Q: What surface does this antibody Fv cover on its target, a DUF982 domain-containing protein from Rhizobium?

The target sequence is: MIQQNRAGFEPLVLVVPGEQTYRRVASLRQAAEALLIAWPSDDGEEYMDAVKTCFDAMQGKLTAVEARAAFVRAAVEAGLPIIAMVASAGEIDSRGPERRFRR

The starting binder is: VH: QVQLVQSGAEVKKPGASVKVSCKASGYTFTDYFIHWVRQAPGQGLEWMGWIYPGDGETNYAQKFQGRVTMTRDTSISTAYMELSRLRSDDTAVYYCARIAVFNDPDEGNTGDYWGQGTLVTVSS VL: DIQMTQSPSSLSASVGDRVTITCRASQSVGSALNWYQQKPGKAPKLLIYAASNLDSGVPSRFSGSGSGTDFTLTISSLQPEDFATYYCQQLLSRPHTFGQGTKVEIK

In silico complex, binder last:
């Protein structure tokens, strides 16, 4: 099956507060689902940009890398910690929840 | 082929509980939200909540908070919805569904899939 | 909760008619809106996702438009298989509420 929409969407781990839940986001679909179905708010500027950007990437108007960047900005806006996985190095990117906000 | 197959119809008395099952096949069960939606006879669709089978997280509509429990068993790819303290106005068809936020032709099977529905009749 | 109000609640139309159904959200849902078709005794079937995107296999006579609070489903030339009830659903806020439905009946 074609992986073009997943190319360049480097996996993330989203930390969902209150439940101590770690949710892997490794594709444009998973990012869009997190934003639409399970996001903690629905009215931020970065949130709305991320929703649009994910749909644009799925239509081929933007890249998965651009959509991922928008998703990260939305997570920062919402105070959601992100742990980025660096697949090529096998290391966890320490962008760490502590550089952002606690919820 | 993605399928969601639900358990059979049930007749219950007021005050009882019902547990509806939804067996998924044809996809990675842990990667997609399962929504529960009900429809009373002659009425519209009512969203009840979702479960994410990958981590077990749930979210319920406030109307059902305290009466609904959504669970899953990943070893048999089955989601469950249990509704307690049943009332006559809980008579409805209950659906499980993978509700699509978009259908990606490049990632097969990302579309919308609904179970066949389970009629629960609550009568004294 | 975001209330989704559909108009009209029902309509009668003939094959070949252009049919327009509207859905209004009590607050902005951006483009996070799905349209479904449901026939008696069947589960709903997705027609439109993200306000304007046709689901795979849905005939091109269906189209969706709108953003924010006002959304429209249009059937450009009604066919016999299109007599059904249509629902909108918002996906931005929990609970992910549905509109009350619009029944399209044969005239």
């Amino acid at each position: 099956m074609i992986q073009q929409n997943r190319a360049g969407f480097e996996p993330l781990v989203l930390v969902v507060p209150g439940e101590q839940t770690y949710r892997r986001v490794a594709s444009l679909r998973q990012a869009a689902e997190a934003l639409l179905i399970a996001w903690p708010s629905d009215d931020g500027e970065e949130y709305m940009d991320a929703v649009k950007t994910c749909f644009d990437a799925m239509q081929g108007k933007l890249t998965a890398v651009e959509a991922r960047a928008a998703f990260v900005r939305a997570a920062v806006e919402a105070g959601l910690p992100i742990i980025a996985m660096v697949a090529s190095a096998g290391e966890i990117d320490s962008r760490g929840p502590e550089r952002r906000f606690r919820r | 082929q993605v399928q969601l197959v639900q358990s059979g119809a049930e007749v219950k008395k007021p005050g009882a509980s019902v547990k509806v099952s939804c067996k998924a096949s044809g996809y990675t069960f842990t990667d997609y939200f399962i929504h529960w939606v009900r429809q009373a006879p002659g009425q519209g669709l009512e969203w009840m909540g979702w479960i994410y089978p990958g981590d077990g997280e749930t979210n319920y509509a406030q109307k059902f908070q305290g009466r609904v429990t959504m669970t899953r068993d990943t070893s048999i790819s089955t989601a469950y919805m249990e509704l307690s303290r049943l009332r006559s106005d809980d008579t409805a068809v209950y659906y499980c569904a993978r509700i699509a936020v978009f259908n990606d032709p490049d990632e097969g099977n990302t579309g919308d899939y609904w179970g066949q529905g389970t009629l629960v009749t609550v009568s004294s | 909760d975001i209330q989704m109000t559909q108009s009209p609640s029902s309509l009668s139309a003939s094959v070949g008619d252009r049919v327009t159904i509207t859905c209004r959200a009590s607050q902005s849902v951006g483009s996070a809106l799905n349209w479904y078709q449901q026939k008696p005794g069947k589960a709903p079937k997705l027609l439109i996702y993200a306000a304007s995107n046709l689901d795979s296999g849905v005939p091109s006579r269906f189209s969706g438009s709108g953003s924010g609070t006002d959304f429209t489903l249009t059937i450009s030339s009604l066919q016999p298989e299109d007599f059904a009830t249509y629902y909108c659903q918002q996906l931005l806020s929990r609970p992910h509420t549905f509109g009350q439905g619009t029944k399209v009946e044969i005239k």

A: It covers a mostly helical surface, with nonpolar side chains such as Leu36, Ile37 and Phe55 among the charged Arg23, Arg29 and Asp42. Numbering is sequential along each chain, and binder residues are marked VH or VL. Every structure and outcome here is a prediction, and none rests on a measurement.

Q: Would changing VH glutamate 57 to aspartate compromise the binder's hold?

A: Unlikely; the predicted hold stays about the same. Both acids form a salt bridge with target Arg23, so the shorter one apparently reaches far enough. The parent sequence, meaning the best design so far, remains the starting one.

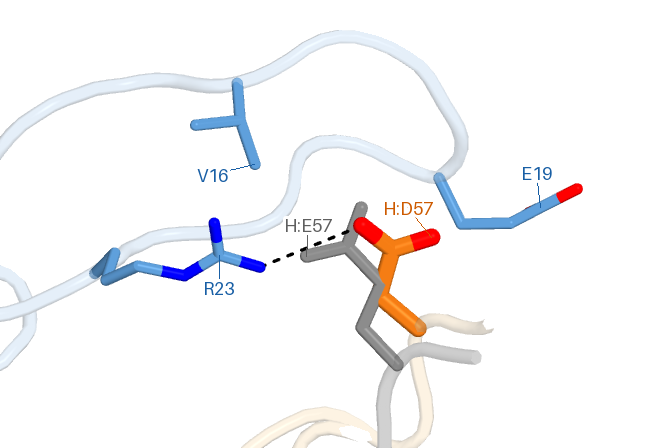
VH glutamate 57 to aspartate, with the old side chain gray, the new one orange, and target Val16, Glu19 and Arg23 blue. The close-ups each come from a single predicted structure, whose polar contacts are dashed; a bond that most other predictions lack is treated as absent in the text.

Q: Rank VH tyrosine 52 to isoleucine against the parent sequence: which binds more strongly?

A: The parent sequence, by a wide predicted margin. The tyrosine lies against target Arg23, whereas the isoleucine variant cannot be placed reliably. A flat ring may suit arginine better than a branched chain does, and the tyrosine stays.

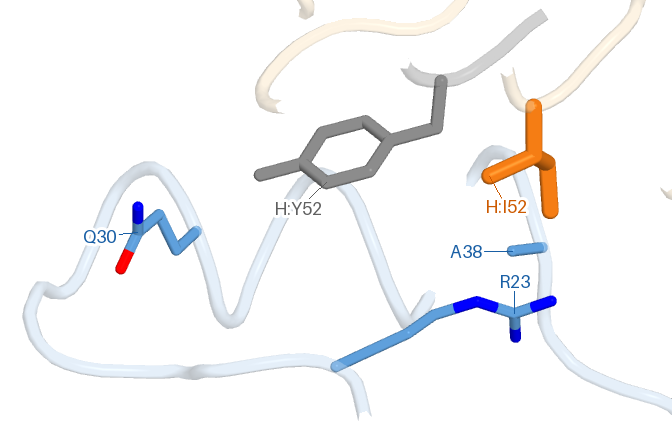
VH tyrosine 52 to isoleucine, with target Arg23, Gln30 and Ala38.

Q: How does VL serine 31 to lysine stack up?

A: Ahead in predicted binding, so it joins the parent sequence. The serine has no lasting contact, while the lysine rests against target Phe55, probably using the hydrocarbon part of its longer side chain.

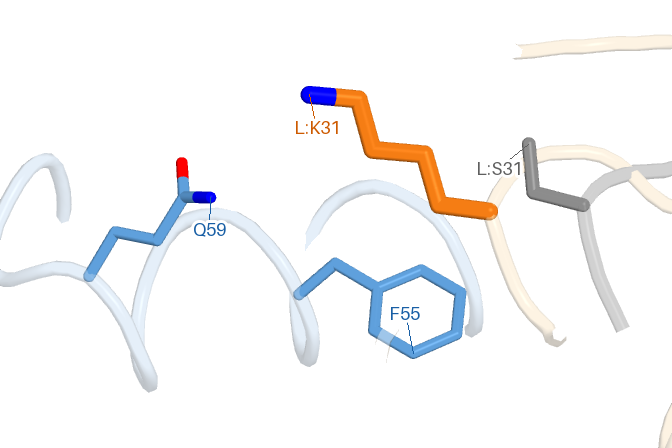
VL serine 31 to lysine, with target Phe55 and Gln59.

Q: Estimate whether VH asparagine 103 to lysine improves, impairs or maintains binding.

A: It is expected to impair binding and is dropped. The asparagine has no consistent partner, and the lysine only grazes target Met58. Neighboring VH Phe102 gains target Phe55 but loses Leu28 and Arg29, and VL Leu92 loses target Val51, so the cost may be indirect.

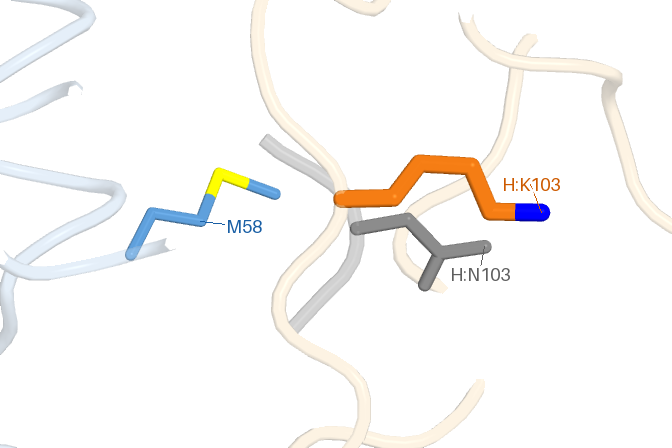
VH asparagine 103 to lysine, with target Met58.

Q: My colleague thinks VH histidine 35 to phenylalanine with VL histidine 96 to phenylalanine binds more poorly. Is that true?

A: Yes, far more poorly by prediction, so both histidines stay. Each touches target Ile37, and the variant has no dependable bound arrangement. Larger rings might crowd that residue, but this trial cannot separate the changes.

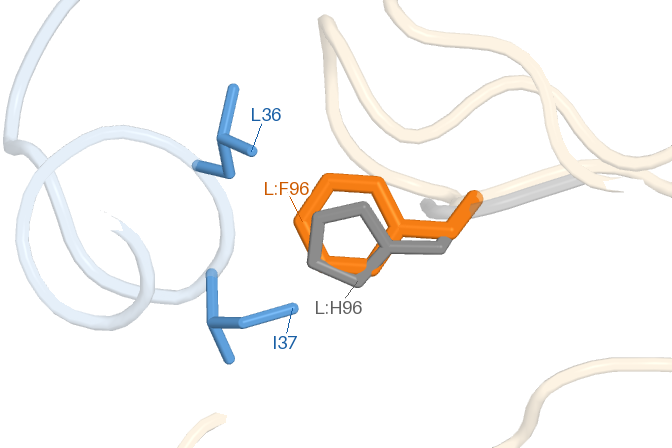
VL histidine 96 to phenylalanine, laid onto the earlier design's pose, with target Leu36 and Ile37.

Q: Would VH phenylalanine 33 to arginine compromise the hold?

A: Yes, the predicted loss is large, and the change is discarded. The ring meets target Glu33, Ile37 and Ala38; with arginine, the binder's placement is uncertain. A charge probably fits badly against the nonpolar part of this patch, even with a glutamate nearby.

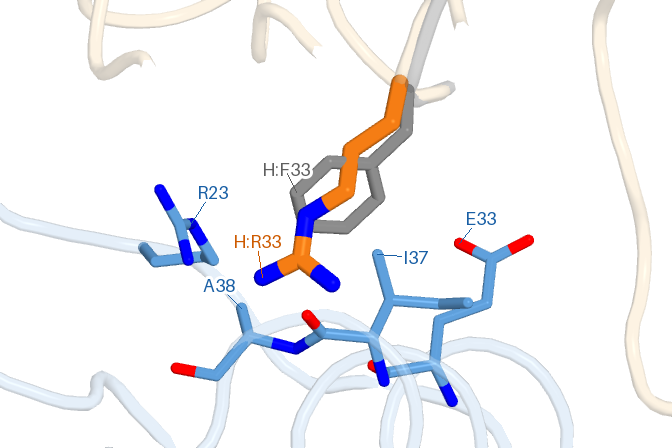
VH phenylalanine 33 to arginine, laid onto the earlier design's pose, with target Arg23, Glu33, Ile37 and Ala38.

Q: Which is stronger, the parent sequence or VH aspartate 31 to glutamate with VL leucine 92 to asparagine?

A: The parent sequence is predicted to be stronger and is retained. VH position 31 trades faint contacts with target Arg29, Gln30 and Glu33 for a backbone hydrogen bond to Arg29. VL Leu92 sits against target Tyr47 and Val51, while asparagine merely brushes Leu36, Asp42 and Tyr47. Lost nonpolar contact may outweigh the new bond, though neither change is tested alone.

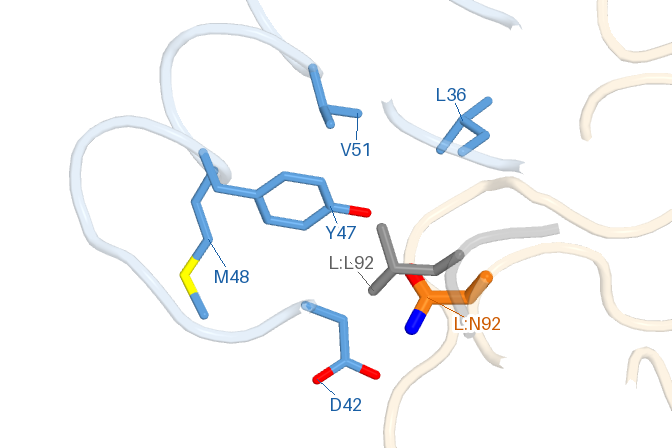
VL leucine 92 to asparagine, with target Leu36, Asp42, Tyr47, Met48 and Val51.

Q: How does VL serine 93 to aspartate compare with the parent sequence?

A: Behind it in modelled binding, so the serine stays. Its hydrogen bond to target Asp42 gives way to an acid beside an acid, which probably causes repulsion. VL Leu92 also loses target Val51.

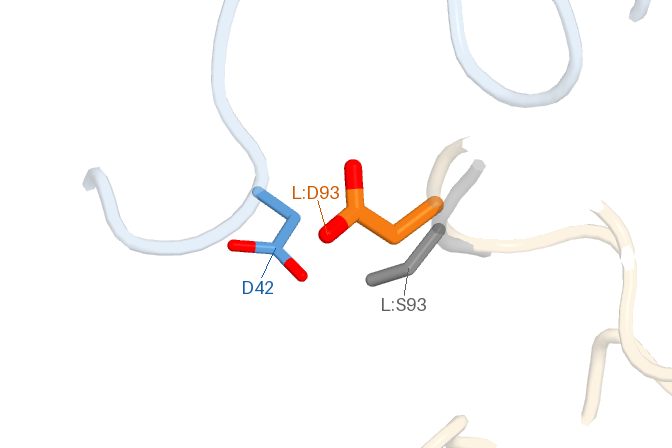
VL serine 93 to aspartate, with target Asp42.

Q: Does VH tyrosine 52 to serine improve, impair or maintain binding?

A: It is predicted to impair it severely and is rejected. Serine hardly reaches target Arg23, and contacts with target Leu28 and Val51 disappear elsewhere. Together with the isoleucine result, this suggests that the ring matters.

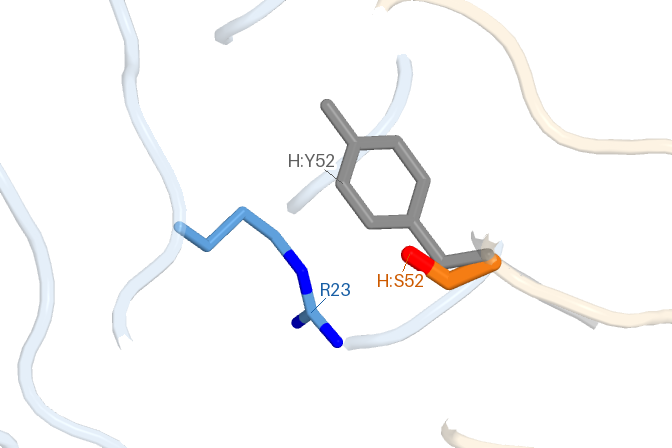
VH tyrosine 52 to serine, with target Arg23.

Q: My colleague expects VL glycine 30 to isoleucine to bind more poorly. Do you agree?

A: No, it is predicted to bind more strongly and is carried forward. Glycine makes no regular contact, whereas isoleucine reaches target Met48, Val51 and Phe55. Covering that hydrophobic helix face plausibly explains the gain.

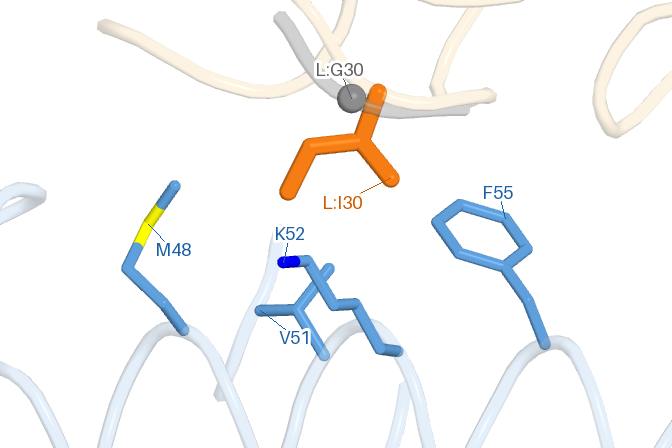
VL glycine 30 to isoleucine, with target Met48, Val51, Lys52 and Phe55.

Q: Would VH tyrosine 32 to arginine with VL arginine 94 to leucine compromise the hold?

A: Yes, greatly in the prediction, and neither is kept. VH Arg32 touches target Arg29 as the tyrosine does, but brings like charges together. VL Arg94 hydrogen-bonds to the backbone of target Ile37 and Trp39 and contacts Ala38; leucine's side chain cannot form those bonds and only skims Ile37. Either change could be responsible.

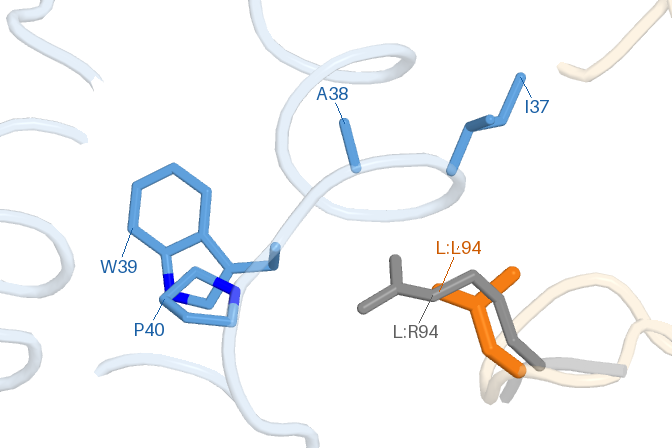
VL arginine 94 to leucine, with target Ile37, Ala38, Trp39 and Pro40.

Q: Rank VL leucine 92 to phenylalanine plus VL histidine 96 to phenylalanine against the parent sequence.

A: The variant is predicted to be stronger and becomes the parent sequence. VL Phe92 keeps target Tyr47 and exchanges Val51 for Asp42 and Met48, while VL Phe96 meets target Ile37 as the histidine does. Broader nonpolar coverage may help, but the credit belongs to the pair. Since VL Phe96 is accommodated here, suspicion for the earlier double histidine replacement shifts toward VH Phe35 or that combination.

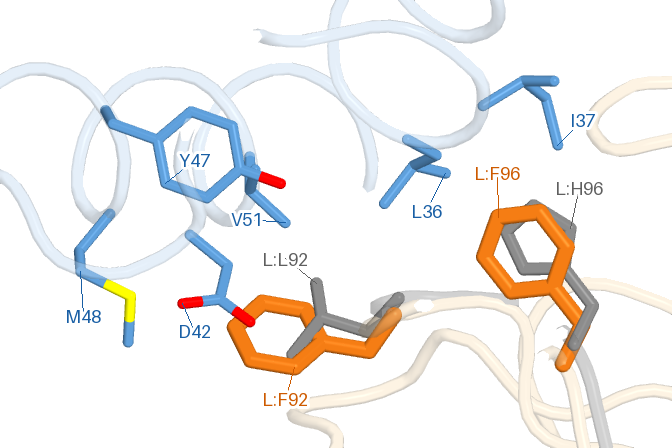
VL leucine 92 to phenylalanine and VL histidine 96 to phenylalanine, with target Leu36, Ile37, Asp42, Tyr47, Met48 and Val51.

Q: How does VH threonine 110 to asparagine stack up?

A: Behind, as modelled, so the threonine remains. It touches target Arg29, while asparagine finds no stable partner. Other contacts shift both ways, and VL Ser52 loses its hydrogen bond to target Gln59, so the cost may extend beyond this position.

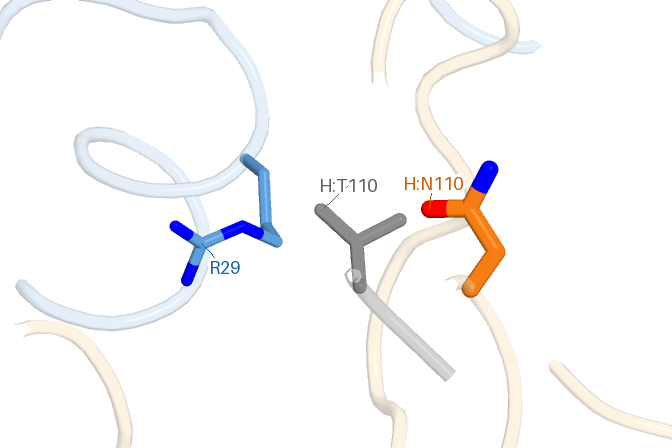
VH threonine 110 to asparagine, with target Arg29.

Q: What is your estimate for VL serine 93 to tyrosine?

A: It is expected to maintain binding, leaving the parent sequence as it is. The tyrosine leans against target Asp42 in place of the serine's hydrogen bond, and VL Phe92 picks up target Val51. These effects may cancel.

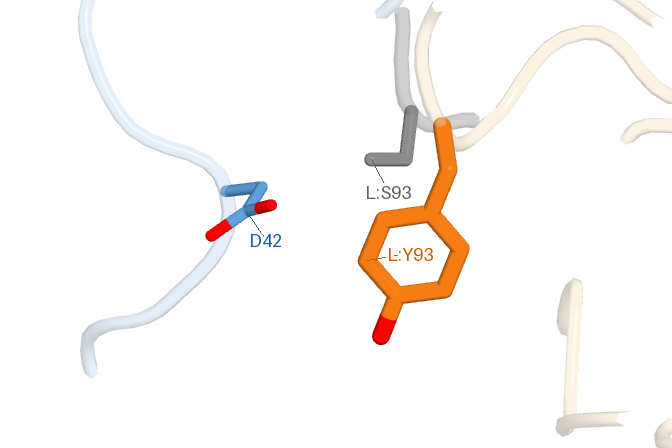
VL serine 93 to tyrosine, with target Asp42.

Q: Does VH tyrosine 52 to phenylalanine with VH aspartate 55 to glycine bind more poorly, as my colleague suspects?

A: No, predicted binding is comparable, and the parent sequence stands. Phenylalanine preserves the contact with target Arg23, consistent with the ring mattering more than the hydroxyl. Glycine gives up a salt bridge to target Arg23 and a hydrogen bond to Thr21, which it scarcely touches. Those bonds seem dispensable, at least in this pairing.

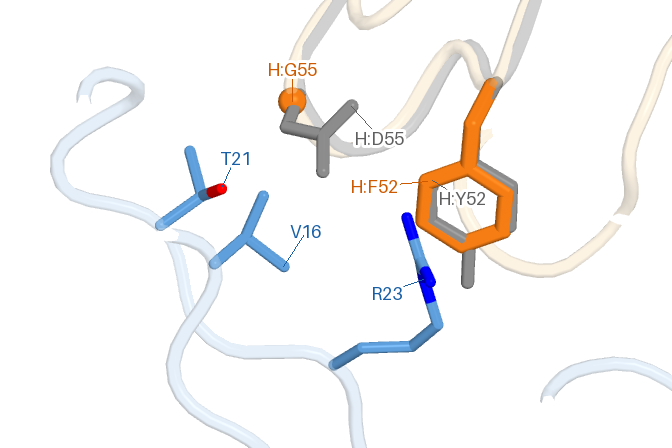
VH aspartate 55 to glycine and VH tyrosine 52 to phenylalanine, with target Val16, Thr21 and Arg23.

Q: Would VL phenylalanine 96 to tyrosine compromise the hold?

A: Yes, the computed hold weakens, so phenylalanine stays. Tyrosine keeps the contact with target Ile37 and adds hydrogen bonds to the backbone of Leu36 and Ile37, so the contacts do not explain the loss. Burying a hydroxyl might cost more than those bonds return.

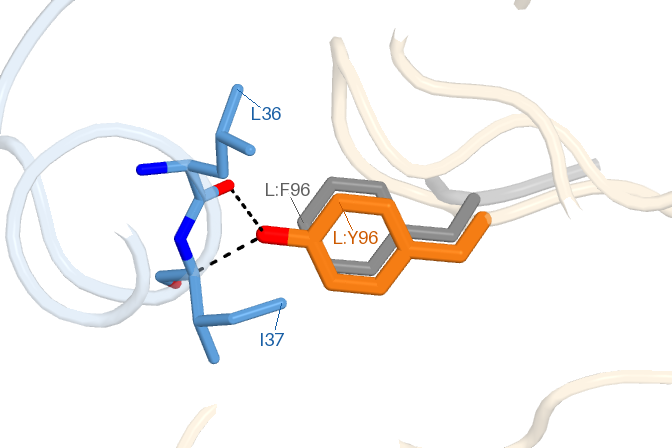
VL phenylalanine 96 to tyrosine, with target Leu36 and Ile37.

Q: Which binds more strongly, the parent sequence or VH phenylalanine 33 to lysine with VL isoleucine 30 to valine?

A: The parent sequence, by far in the prediction, and it is kept. Its VH Phe33 meets target Ile37 and Ala38, and its VL Ile30 meets target Met48, Val51, Lys52 and Phe55. The variant yields no trustworthy structure of the complex. The earlier arginine result makes the lysine a suspect, but the smaller valine may contribute.

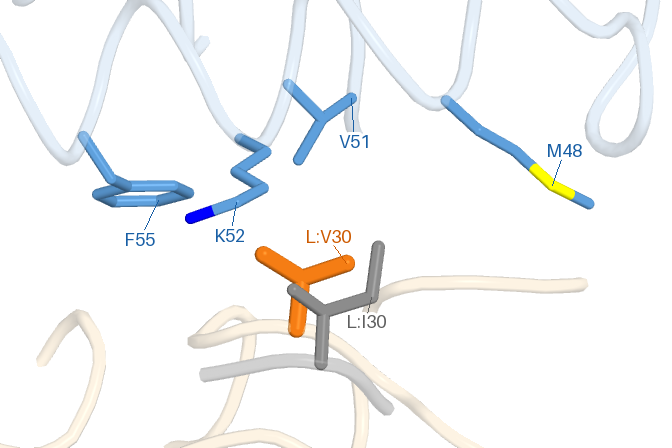
VL isoleucine 30 to valine, with target Met48, Val51, Lys52 and Phe55.

Q: How does VH tryptophan 50 to leucine with VL lysine 31 to isoleucine compare?

A: Behind in predicted binding, so neither is adopted. Leucine still touches target Ile37 but loses the tryptophan's hydrogen bond to that backbone and its contact with Ala38; VH His35 also loses target Ile37. VL Ile31 keeps target Phe55 and removes a positive charge near target Lys61. Losing the tryptophan looks the likelier cause, though it is not isolated.

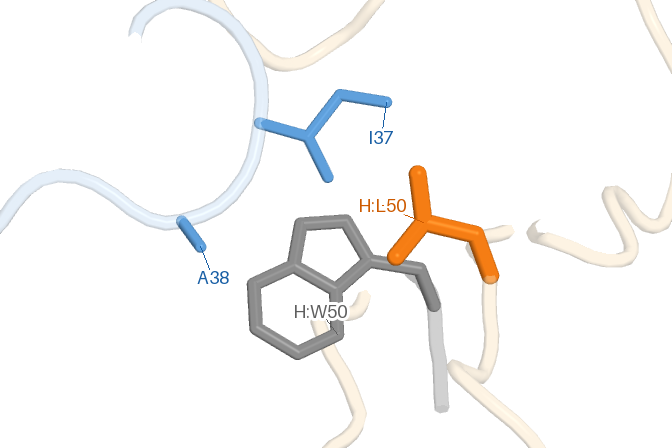
VH tryptophan 50 to leucine, with target Ile37 and Ala38.

Q: Which design is best overall?

A: The one combining glycine 30 to isoleucine, serine 31 to lysine, leucine 92 to phenylalanine and histidine 96 to phenylalanine, all in VL. It is predicted to bind far better than the start, with a confidently modelled interface.

Its sequence is: VH: QVQLVQSGAEVKKPGASVKVSCKASGYTFTDYFIHWVRQAPGQGLEWMGWIYPGDGETNYAQKFQGRVTMTRDTSISTAYMELSRLRSDDTAVYYCARIAVFNDPDEGNTGDYWGQGTLVTVSS VL: DIQMTQSPSSLSASVGDRVTITCRASQSVIKALNWYQQKPGKAPKLLIYAASNLDSGVPSRFSGSGSGTDFTLTISSLQPEDFATYYCQQLFSRPFTFGQGTKVEIK

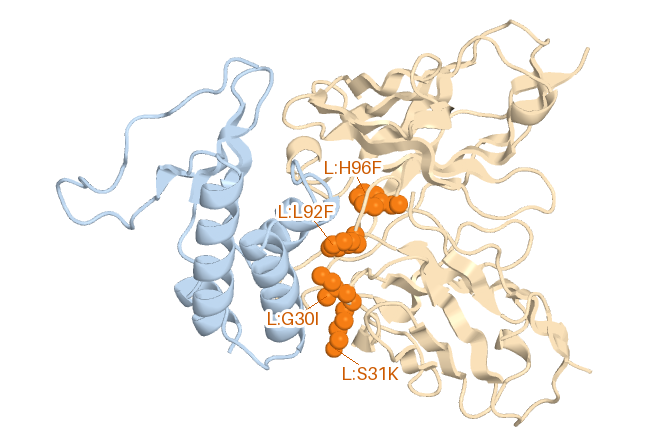
The whole final complex, with the target pale blue, the binder pale orange, and side chains that differ from the start as orange spheres.

Q: What does this target want from a binder?

A: The predictions favor surrounding target Ile37 with the rings of VH Phe33, His35 and Trp50 and VL Phe96, while VH Trp50 and VL Arg94 hydrogen-bond to the nearby backbone. They favor an aromatic ring at VH 52 against target Arg23, with either acid at VH 57, and keeping VH Tyr32 and Thr110 beside target Arg29. The predicted gains accompany larger side chains at VL 30, 31 and 92, which cover the target helix from Tyr47 to Phe55.

They disfavor a positive charge at VH 33, an acid at VL 93 facing target Asp42, lysine at VH 103 and tyrosine at VL 96. On this surface, extending nonpolar contact looks more promising than simply adding hydrogen bonds.